# An antibody against an arginine-bearing loop of a plasmid stabilization protein

An arginine on a short loop marks this site on the plasmid stabilization protein of Elstera cyanobacteriorum. The binder is an antibody Fv with a heavy chain (HC) and a light chain (LC), each numbered sequentially. All structures here are modeled, and every statement about binding is a prediction drawn from them, not a measurement.

Target sequence: MGLAHRLLIRPVAETDLATLGDYLAARYGETVALGALSKIEHVAALITETPQLGRSLDEILQGIRCFPCGPSLIFYQVTDTAVDIVRVLDARRDWIKLLLSAL

Starting design: VH: QVQLVQSGAEVKKPGASVKLSCKASGYTFTAHPMNWVRQAPGQGLEWIGRIEPEYGETSYAQKFQGRATLTADESTSTAYMELSSLRSEDTAVYFCARLQIFGLPYSLDYWGQGTLVTVSS VL: DIQMTQSPSSLSASVGDRVTITCRASQSIFDFLNWYQQKPGKAPKLLIYAASNLESGVPSRFSGSGSGTDFTLTISSLQPEDFATYYCQQSLSTKLTFGQGTKVEIK

Here is the predicted structure of the unmutated complex.
């Protein structure tokens, strides 16, 4: 069963989420910010239930997978026991550079 | 339906500047970066740069760095490309093209009709 | 910058021929490669994205293959409407680059 996976969020991904929340709250208001973060939380739960859901990007970074959530890309790795959220980056930006710099 | 409608043809003298517009409709303007590509007569496609309208971030081909300026007006869903210090070799058709970012990798899925810029003395 | 080199620069072919166009990147771009078709006086049209995926509405006689640095566009049976110029384009970098184009002409 894939239900044995737990969700881990790397510190840099927590910073990504905080930065996103602060940006959206300042520009679009707190309701929009909370809605976007809630949607990311929901998608992260779906990924945990079905870890193969995201596209494999092994050629870019060994073991990395990516799943979209609105304008955000959720990057994660899968171990036997966990789904590990590595980054949450904006699809409209140069995220390949940012993704590689986190390692 | 997605449409990109560009401003009309321009005739300019060497040393002048030109500012072209690309009005987008049929999608959320800030959801997709806008690219500018030109094509000189009988030549291939040449990428100029792109703007991401949500953050105002730009990227330019090295050849155009310092001469091209990309801007966007979210309130009118319009992207602009300004090219300064025009020369005869800048004579080309200039296209705007939307970067499709849903899914990887990205592609230019919708193109404007093109704007001819002629630079002659 | 990532350079894209197409071959050949032009070719002549007859209706019904199999046509093959190649594209080489100066560094690995994985599958971050697109193909466009352009007819005279028109804007380019996306044919293939991610090296091998047909854009909606593109006939199945078009196919793409390759990854890394070497890519191929194939037209299995050339039709009259396929006489055009074809461009590859990498999308790995935010600084997009195009191949120089391949003109497919009627023999």
């Amino acid at each position: 069963m894939g239900l044995a996976h737990r969700l881990l969020i790397r510190p840099v991904a927590e910073t990504d989420l905080a930065t996103l929340g602060d940006y959206l709250a300042a520009r679009y208001g707190e309701t929009v910010a909370l809605g976007a973060l809630s949607k990311i939380e929901h998608v992260a739960a779906l990924i945990t239930e079905t870890p193969q859901l995201g596209r494999s990007l092994d050629e870019i970074l060994q073991g990395i997978r990516c799943f979209p959530c609105g304008p955000s890309l959720i990057f994660y790795q899968v171990t036997d026991t966990a789904v590990d959220i590595v980054r949450v980056l904006d699809a409209r930006r140069d995220w390949i550079k940012l993704l590689l710099s986190a390692l | 339906q997605v449409q990109l409608v560009q401003s009309g043809a321009e005739v300019k003298k060497p040393g002048a500047s030109v500012k072209l517009s690309c009005k987008a409709s049929g999608y959320t303007f800030t959801a997709h970066p806008m690219n500018w590509v030109r094509q000189a007569p009988g030549q291939g496609l040449e990428w100029i740069g792109r703007i991401e309208p949500e953050y105002g971030e730009t990227s330019y081909a090295q050849k155009f760095q310092g001469r091209a300026t990309l801007t966007a007006d979210e309130s009118t869903s319009t992207a602009y490309m300004e090219l300064s210090s025009l020369r005869s070799e800048d004579t080309a058709v200039y296209f705007c093209a939307r970067l499709q970012i849903f899914g990887l990798p990205y592609s230019l899925d919708y193109w404007g009709q093109g704007t001819l810029v002629t630079v002659s003395s | 910058d990532i350079q894209m080199t197409q071959s050949p620069s032009s070719l002549s072919a007859s209706v019904g021929d199999r046509v093959t166009i190649t594209c080489r990147a100066s560094q690995s771009i994985f599958d971050f490669l697109n193909w466009y078709q352009q007819k005279p006086g028109k804007a380019p049209k996306l044919l293939i994205y991610a090296a091998s995926n047909l854009e909606s509405g593109v006939p199945s006689r078009f196919s793409g293959s390759g990854s890394g640095t070497d890519f191929t566009l194939t037209i299995s049976s050339l039709q009259p409407e396929d006489f055009a110029t074809y461009y590859c384009q990498q999308s790995l970098s935010t600084k997009l680059t195009f191949g120089q184009g391949t003109k497919v002409e009627i023999k």

That arginine is R92, which the starting design surrounds with HC T30, P33, R50, E52, E54 and I101. Residues marked HC or LC belong to the binder, and unmarked ones to the target. Each mutant is made from, and compared with, the best design so far.

## 1. HC L104->D

In a word, the prediction for HC L104->D is worse. The leucine, in CDR-H3, packs against L57 and W95 and hydrogen-bonds to R55 through its backbone. Aspartate exchanges all this for a salt bridge with R55, while HC Y106 gains a hydrogen bond to the R93 backbone. The new polar contacts apparently do not repay the lost nonpolar ones.

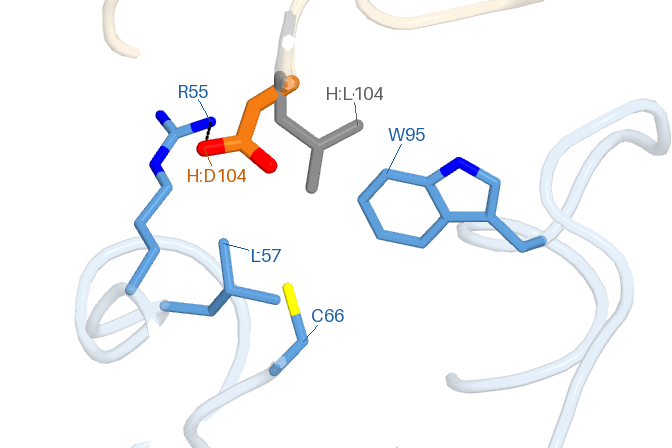
HC L104->D near target R55, L57, C66 and W95, with the old side chain gray, the new one orange and target residues blue. These views use one predicted model apiece and draw its polar contacts as dashes; the text goes by what most predictions agree on, which may be fewer bonds.

## 2. HC Y55->K and HC P105->F

With HC Y55->K and HC P105->F together, the predicted hold on the target loosens greatly. The tyrosine, in CDR-H2, lies against Y23, D90 and R93 and hydrogen-bonds to D90, whereas the CDR-H3 proline only grazes R55. The mutant cannot be placed reliably on the target. Lysine removes a ring and brings positive charge near R93, and phenylalanine may reshape its loop, so either could be responsible.

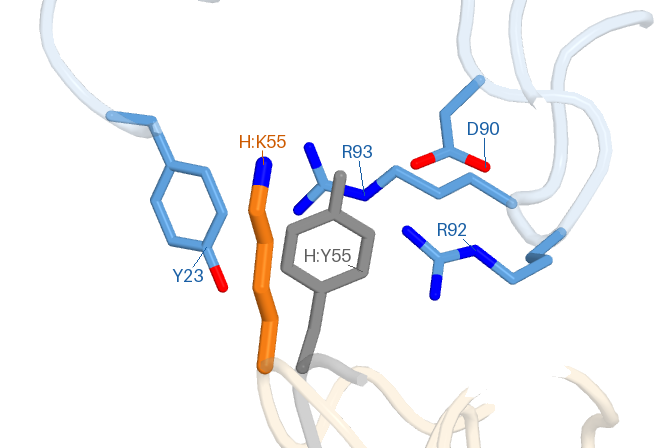
HC Y55->K with target Y23, D90, R92 and R93.

## 3. HC L104->R

If HC L104->R is made, the binder is expected to bind less well. Arginine keeps none of the leucine's contacts and finds no lasting partner. HC F102 picks up G70 and P71, but HC E54 loses its salt bridge with R92. Since both charges fare worse than leucine, the nonpolar surface of L57 and W95 probably prefers an uncharged neighbor.

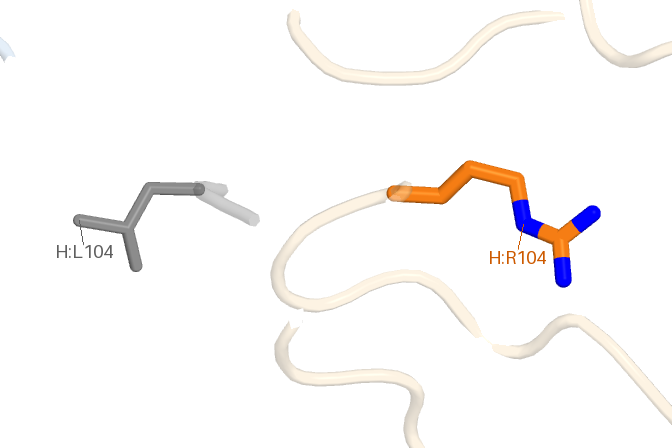
HC L104->R, with the old binder laid onto the new pose and no target residue close enough to draw.

## 4. HC T30->E

The computed effect of HC T30->E on binding is unfavorable. The threonine, in CDR-H1, hydrogen-bonds to R92 through its backbone. Glutamate might seem a natural partner for arginine, yet it hardly reaches R92 and that bond disappears. HC Y55 gains a hydrogen bond to R92, but HC E54 and HC E57 stop packing against R92 and R93, respectively. The longer side chain seems to unsettle the surrounding fit.

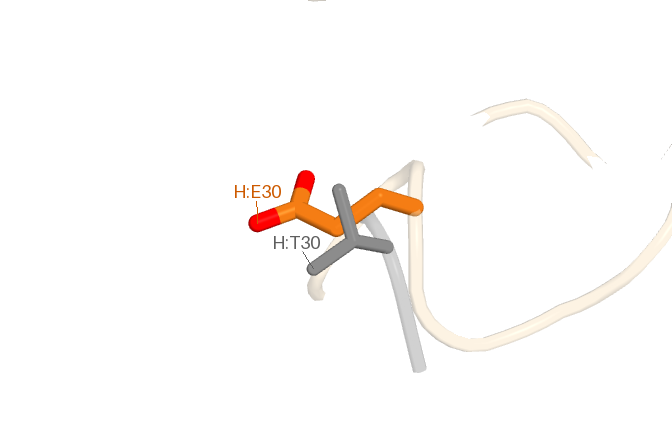
HC T30->E, with no target residue close enough to draw.

## 5. LC T94->I

LC T94->I makes predicted binding stronger. Both side chains rest against D94 from CDR-L3, so the contacts do not explain the gain. Isoleucine keeps threonine's branched shape and may simply offer more packing surface. This mutant becomes the best design so far.

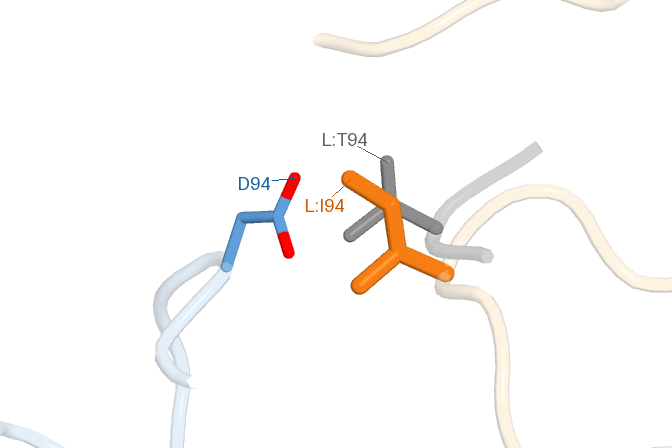
LC T94->I beside target D94.

## 6. HC E54->G

In the models, HC E54->G is predicted to weaken binding severely. This CDR-H2 glutamate hydrogen-bonds to Y23 and Y28, forms a salt bridge with R27, and packs against both tyrosines and R92. It thus links a target helix to the arginine loop. Glycine has no side chain to do so, and no dependable binding arrangement emerges.

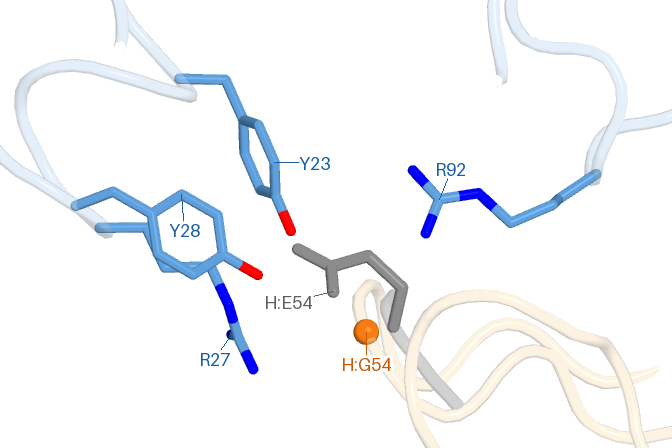
HC E54->G with target Y23, R27, Y28 and R92.

## 7. HC E54->M

The forecast for HC E54->M is, in short, far worse. Methionine still packs against Y23, Y28 and R92 and makes a backbone hydrogen bond to Y23, while HC F102 gains contact with G70. The side-chain hydrogen bonds and the R27 salt bridge are gone, however. Filling the space without a carboxylate appears insufficient.

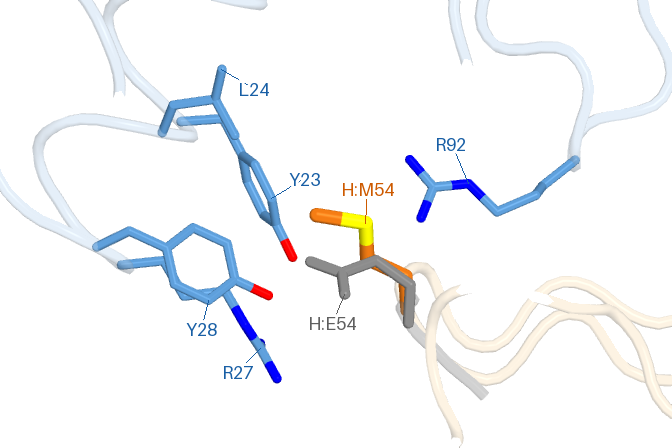
HC E54->M among target Y23, L24, R27, Y28 and R92.

## 8. HC E54->D

With HC E54->D, the modeled grip loosens. Aspartate retains both tyrosine hydrogen bonds and forms salt bridges with R27 and R92. It packs against Y23, R27 and R92, but no longer against Y28. The loss is smaller than with glycine or methionine, suggesting that the carboxylate matters most and that glutamate's extra carbon improves the fit.

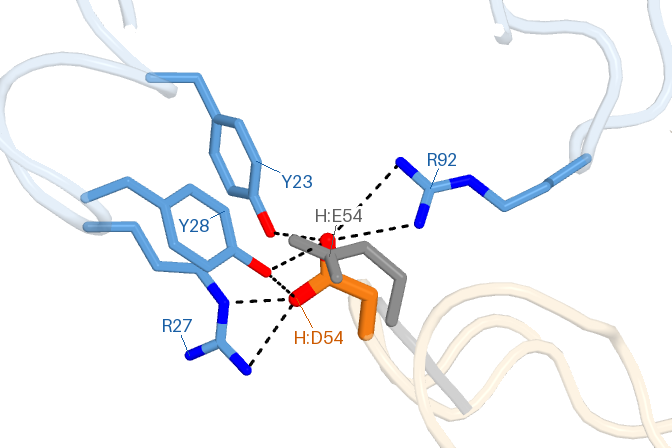
HC E54->D with target Y23, R27, Y28 and R92.

## 9. HC E54->T

Given HC E54->T, the binder is predicted to bind much more poorly, and its position on the target becomes uncertain. Threonine can form hydrogen bonds, but it is short and uncharged. It presumably cannot span the two tyrosines and R27 as glutamate does.

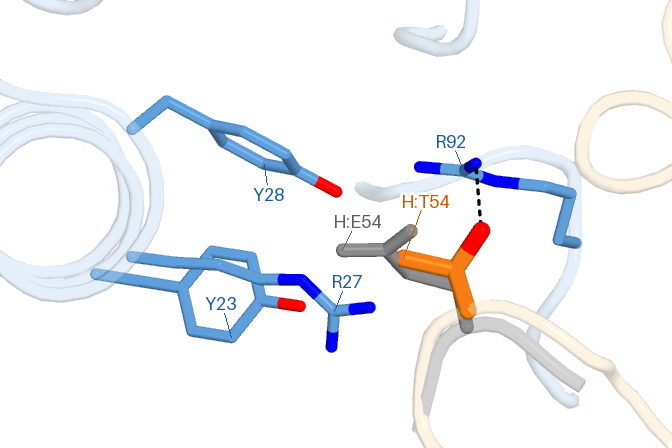
HC E54->T with target Y23, R27, Y28 and R92.

## 10. HC A31->S

The predicted effect of HC A31->S is essentially null. Alanine and serine both just brush R92 from CDR-H1, and the added hydroxyl finds no partner on the target. The design keeps alanine.

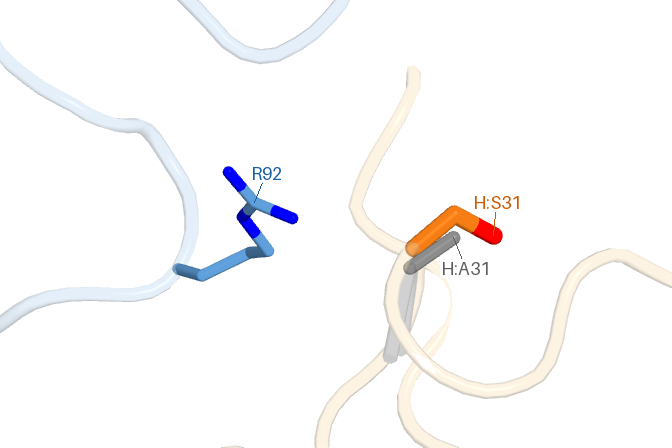
HC A31->S near target R92.

## 11. HC I101->P

HC I101->P strengthens computed binding. In the best design so far, this CDR-H3 isoleucine packs against R92, whereas proline contacts both A91 and R92. The neighbors also change partners. HC F102 gains R55 and L57, and HC E54 adds a backbone hydrogen bond to Y23. Meanwhile HC L104 leaves W95, and HC Y106 gives up its packing and hydrogen bond with A91.

Proline restricts the backbone and may hold the loop in a better-fitting shape. The mutation is carried forward alongside LC T94->I.

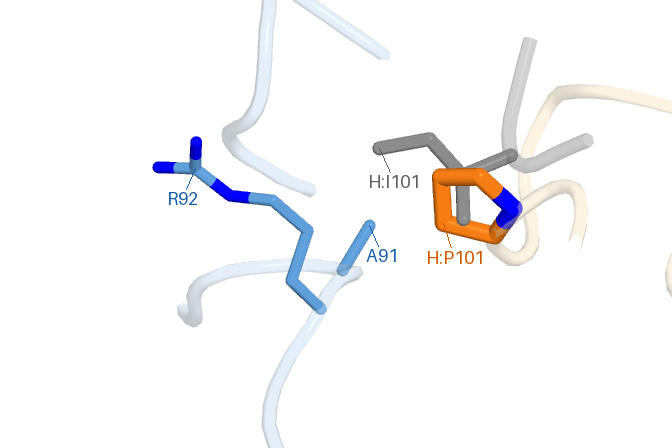
HC I101->P against target A91 and R92.

## 12. HC E57->D and LC F30->M

In the calculations, HC E57->D and LC F30->M together are predicted to strengthen binding. In CDR-H2, aspartate keeps the salt bridge with R93 but loses glutamate's packing against it. In CDR-L1, methionine keeps phenylalanine's contacts with E59 and I60 and also reaches L57. LC S28 gains a hydrogen bond to E59, while HC F102 leaves R55 and LC F32 leaves I60.

Flexible methionine may follow this target loop better than a rigid ring, but neither mutation is tested alone, so the credit belongs to the pair. Both are carried forward.

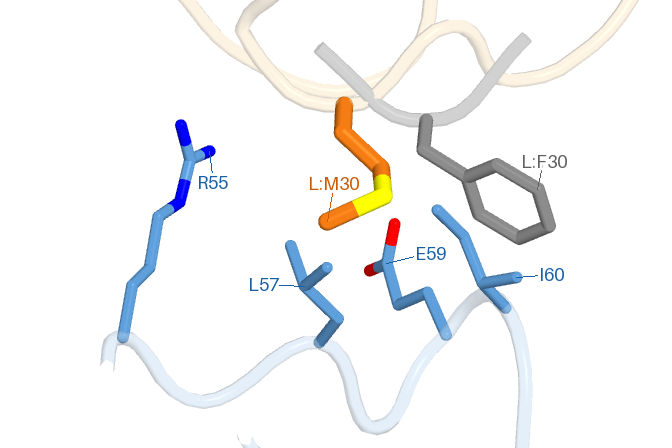
LC F30->M with target R55, L57, E59 and I60.

## 13. HC P33->Y

Put briefly, HC P33->Y is predicted to be far worse. The compact CDR-H1 proline sits directly against R92, and with tyrosine the model finds no convincing complex. The large ring probably crowds the arginine's space, although losing proline's backbone constraint could also contribute.

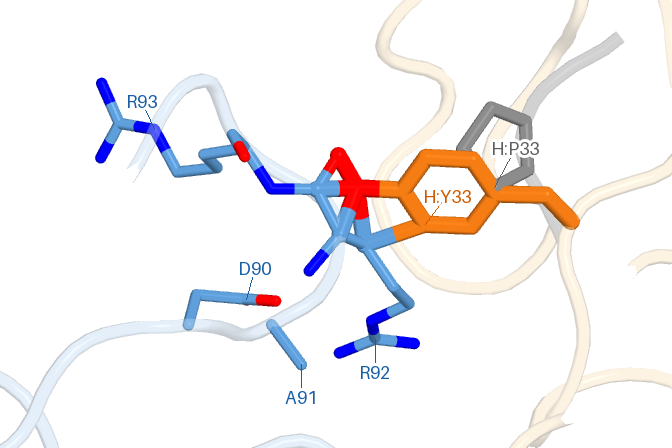
HC P33->Y with target D90, A91, R92 and R93.

## 14. HC T30->Y

With HC T30->Y, the predicted hold slackens sharply. The backbone hydrogen bond to R92 survives, HC E52 and HC E54 both gain salt bridges with R92, and HC F102 meets P71. However, HC P101 loses A91, and HC F102 loses L57 and C66. The added salt bridges seem not to compensate for this displaced CDR-H3 packing. As with glutamate, a larger residue here appears to disturb contacts elsewhere.

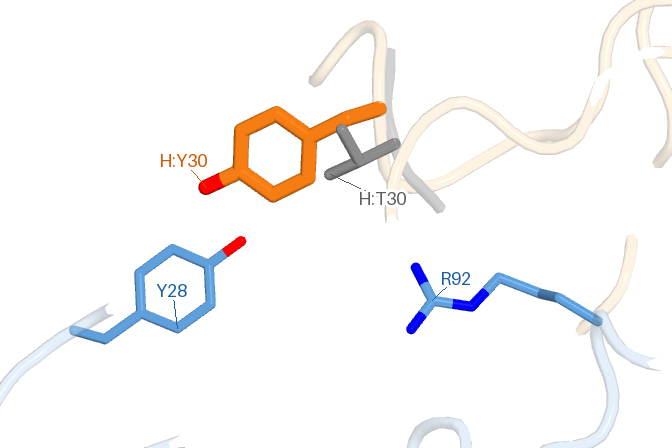
HC T30->Y near target Y28 and R92.

## 15. HC G103->E and LC M30->E

If HC G103->E and LC M30->E are both made, binding is expected to be much weaker. The CDR-H3 glycine lies at the edge of P68, and the methionine covers L57, E59 and I60. The mutant yields no trustworthy placement. One glutamate may strain a loop that needs glycine, while the other puts negative charge beside E59 and two nonpolar residues. Their effects cannot be separated.

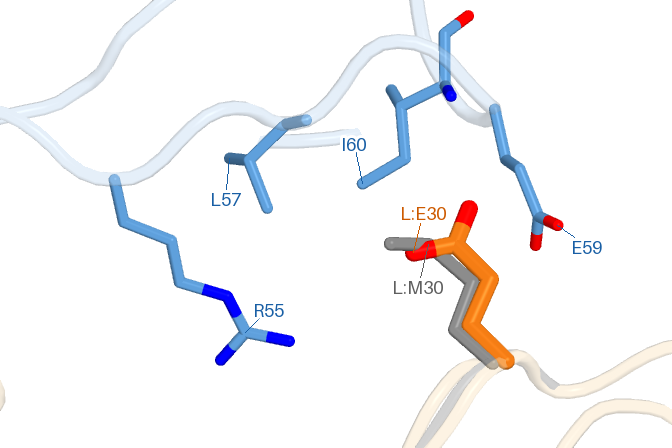
LC M30->E with target R55, L57, E59 and I60, the mutant laid onto the earlier design's pose.

## What the target wants from a binder

The best design overall is mutant 12, carrying HC E57->D, HC I101->P, LC F30->M and LC T94->I. Its interface is modeled with confidence, and it is predicted to bind far better than the starting design.

Final design: VH: QVQLVQSGAEVKKPGASVKLSCKASGYTFTAHPMNWVRQAPGQGLEWIGRIEPEYGDTSYAQKFQGRATLTADESTSTAYMELSSLRSEDTAVYFCARLQPFGLPYSLDYWGQGTLVTVSS VL: DIQMTQSPSSLSASVGDRVTITCRASQSIMDFLNWYQQKPGKAPKLLIYAASNLESGVPSRFSGSGSGTDFTLTISSLQPEDFATYYCQQSLSIKLTFGQGTKVEIK

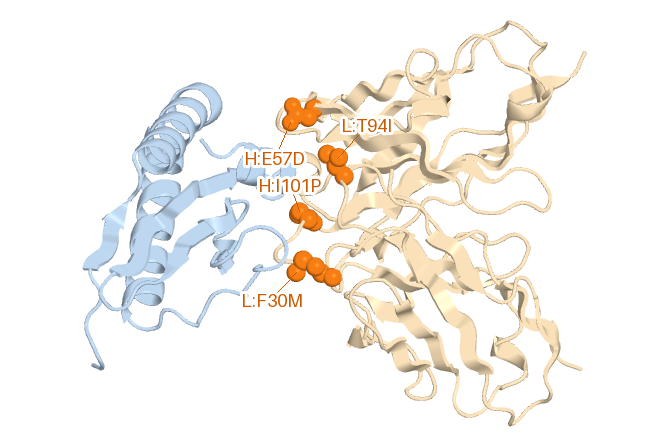
The whole final complex, with the target pale blue, the binder pale orange and side chains that differ from the start as orange spheres.

The predictions favor a close enclosure for R92, with threonine at HC 30 and compact prolines at HC 33 and HC 101. HC R50 bonds to the arginine's backbone, and HC E52 packs against it. At HC 54 they favor glutamate, whose charge and reach suit Y23, R27 and Y28. Other acids meet the target's arginines, with HC D57 at R93, HC E74 at R27 and LC D31 at R55, while HC Y55 hydrogen-bonds to D90.

The rest of the favored interface is largely nonpolar. HC F102 covers L57, C66, L73 and W95, and LC M30 lies along L57, E59 and I60. LC F32, L92 and I94 meet W95, I96 and D94, respectively. Several of these residues are never varied alone, so their roles rest on modeled contacts.

The predictions argue against larger side chains at HC 30 or HC 33, against shortening or neutralizing HC E54, and against charge at HC 104, at least in the starting loop. An extra salt bridge that costs existing packing is generally a poor predicted trade on this target.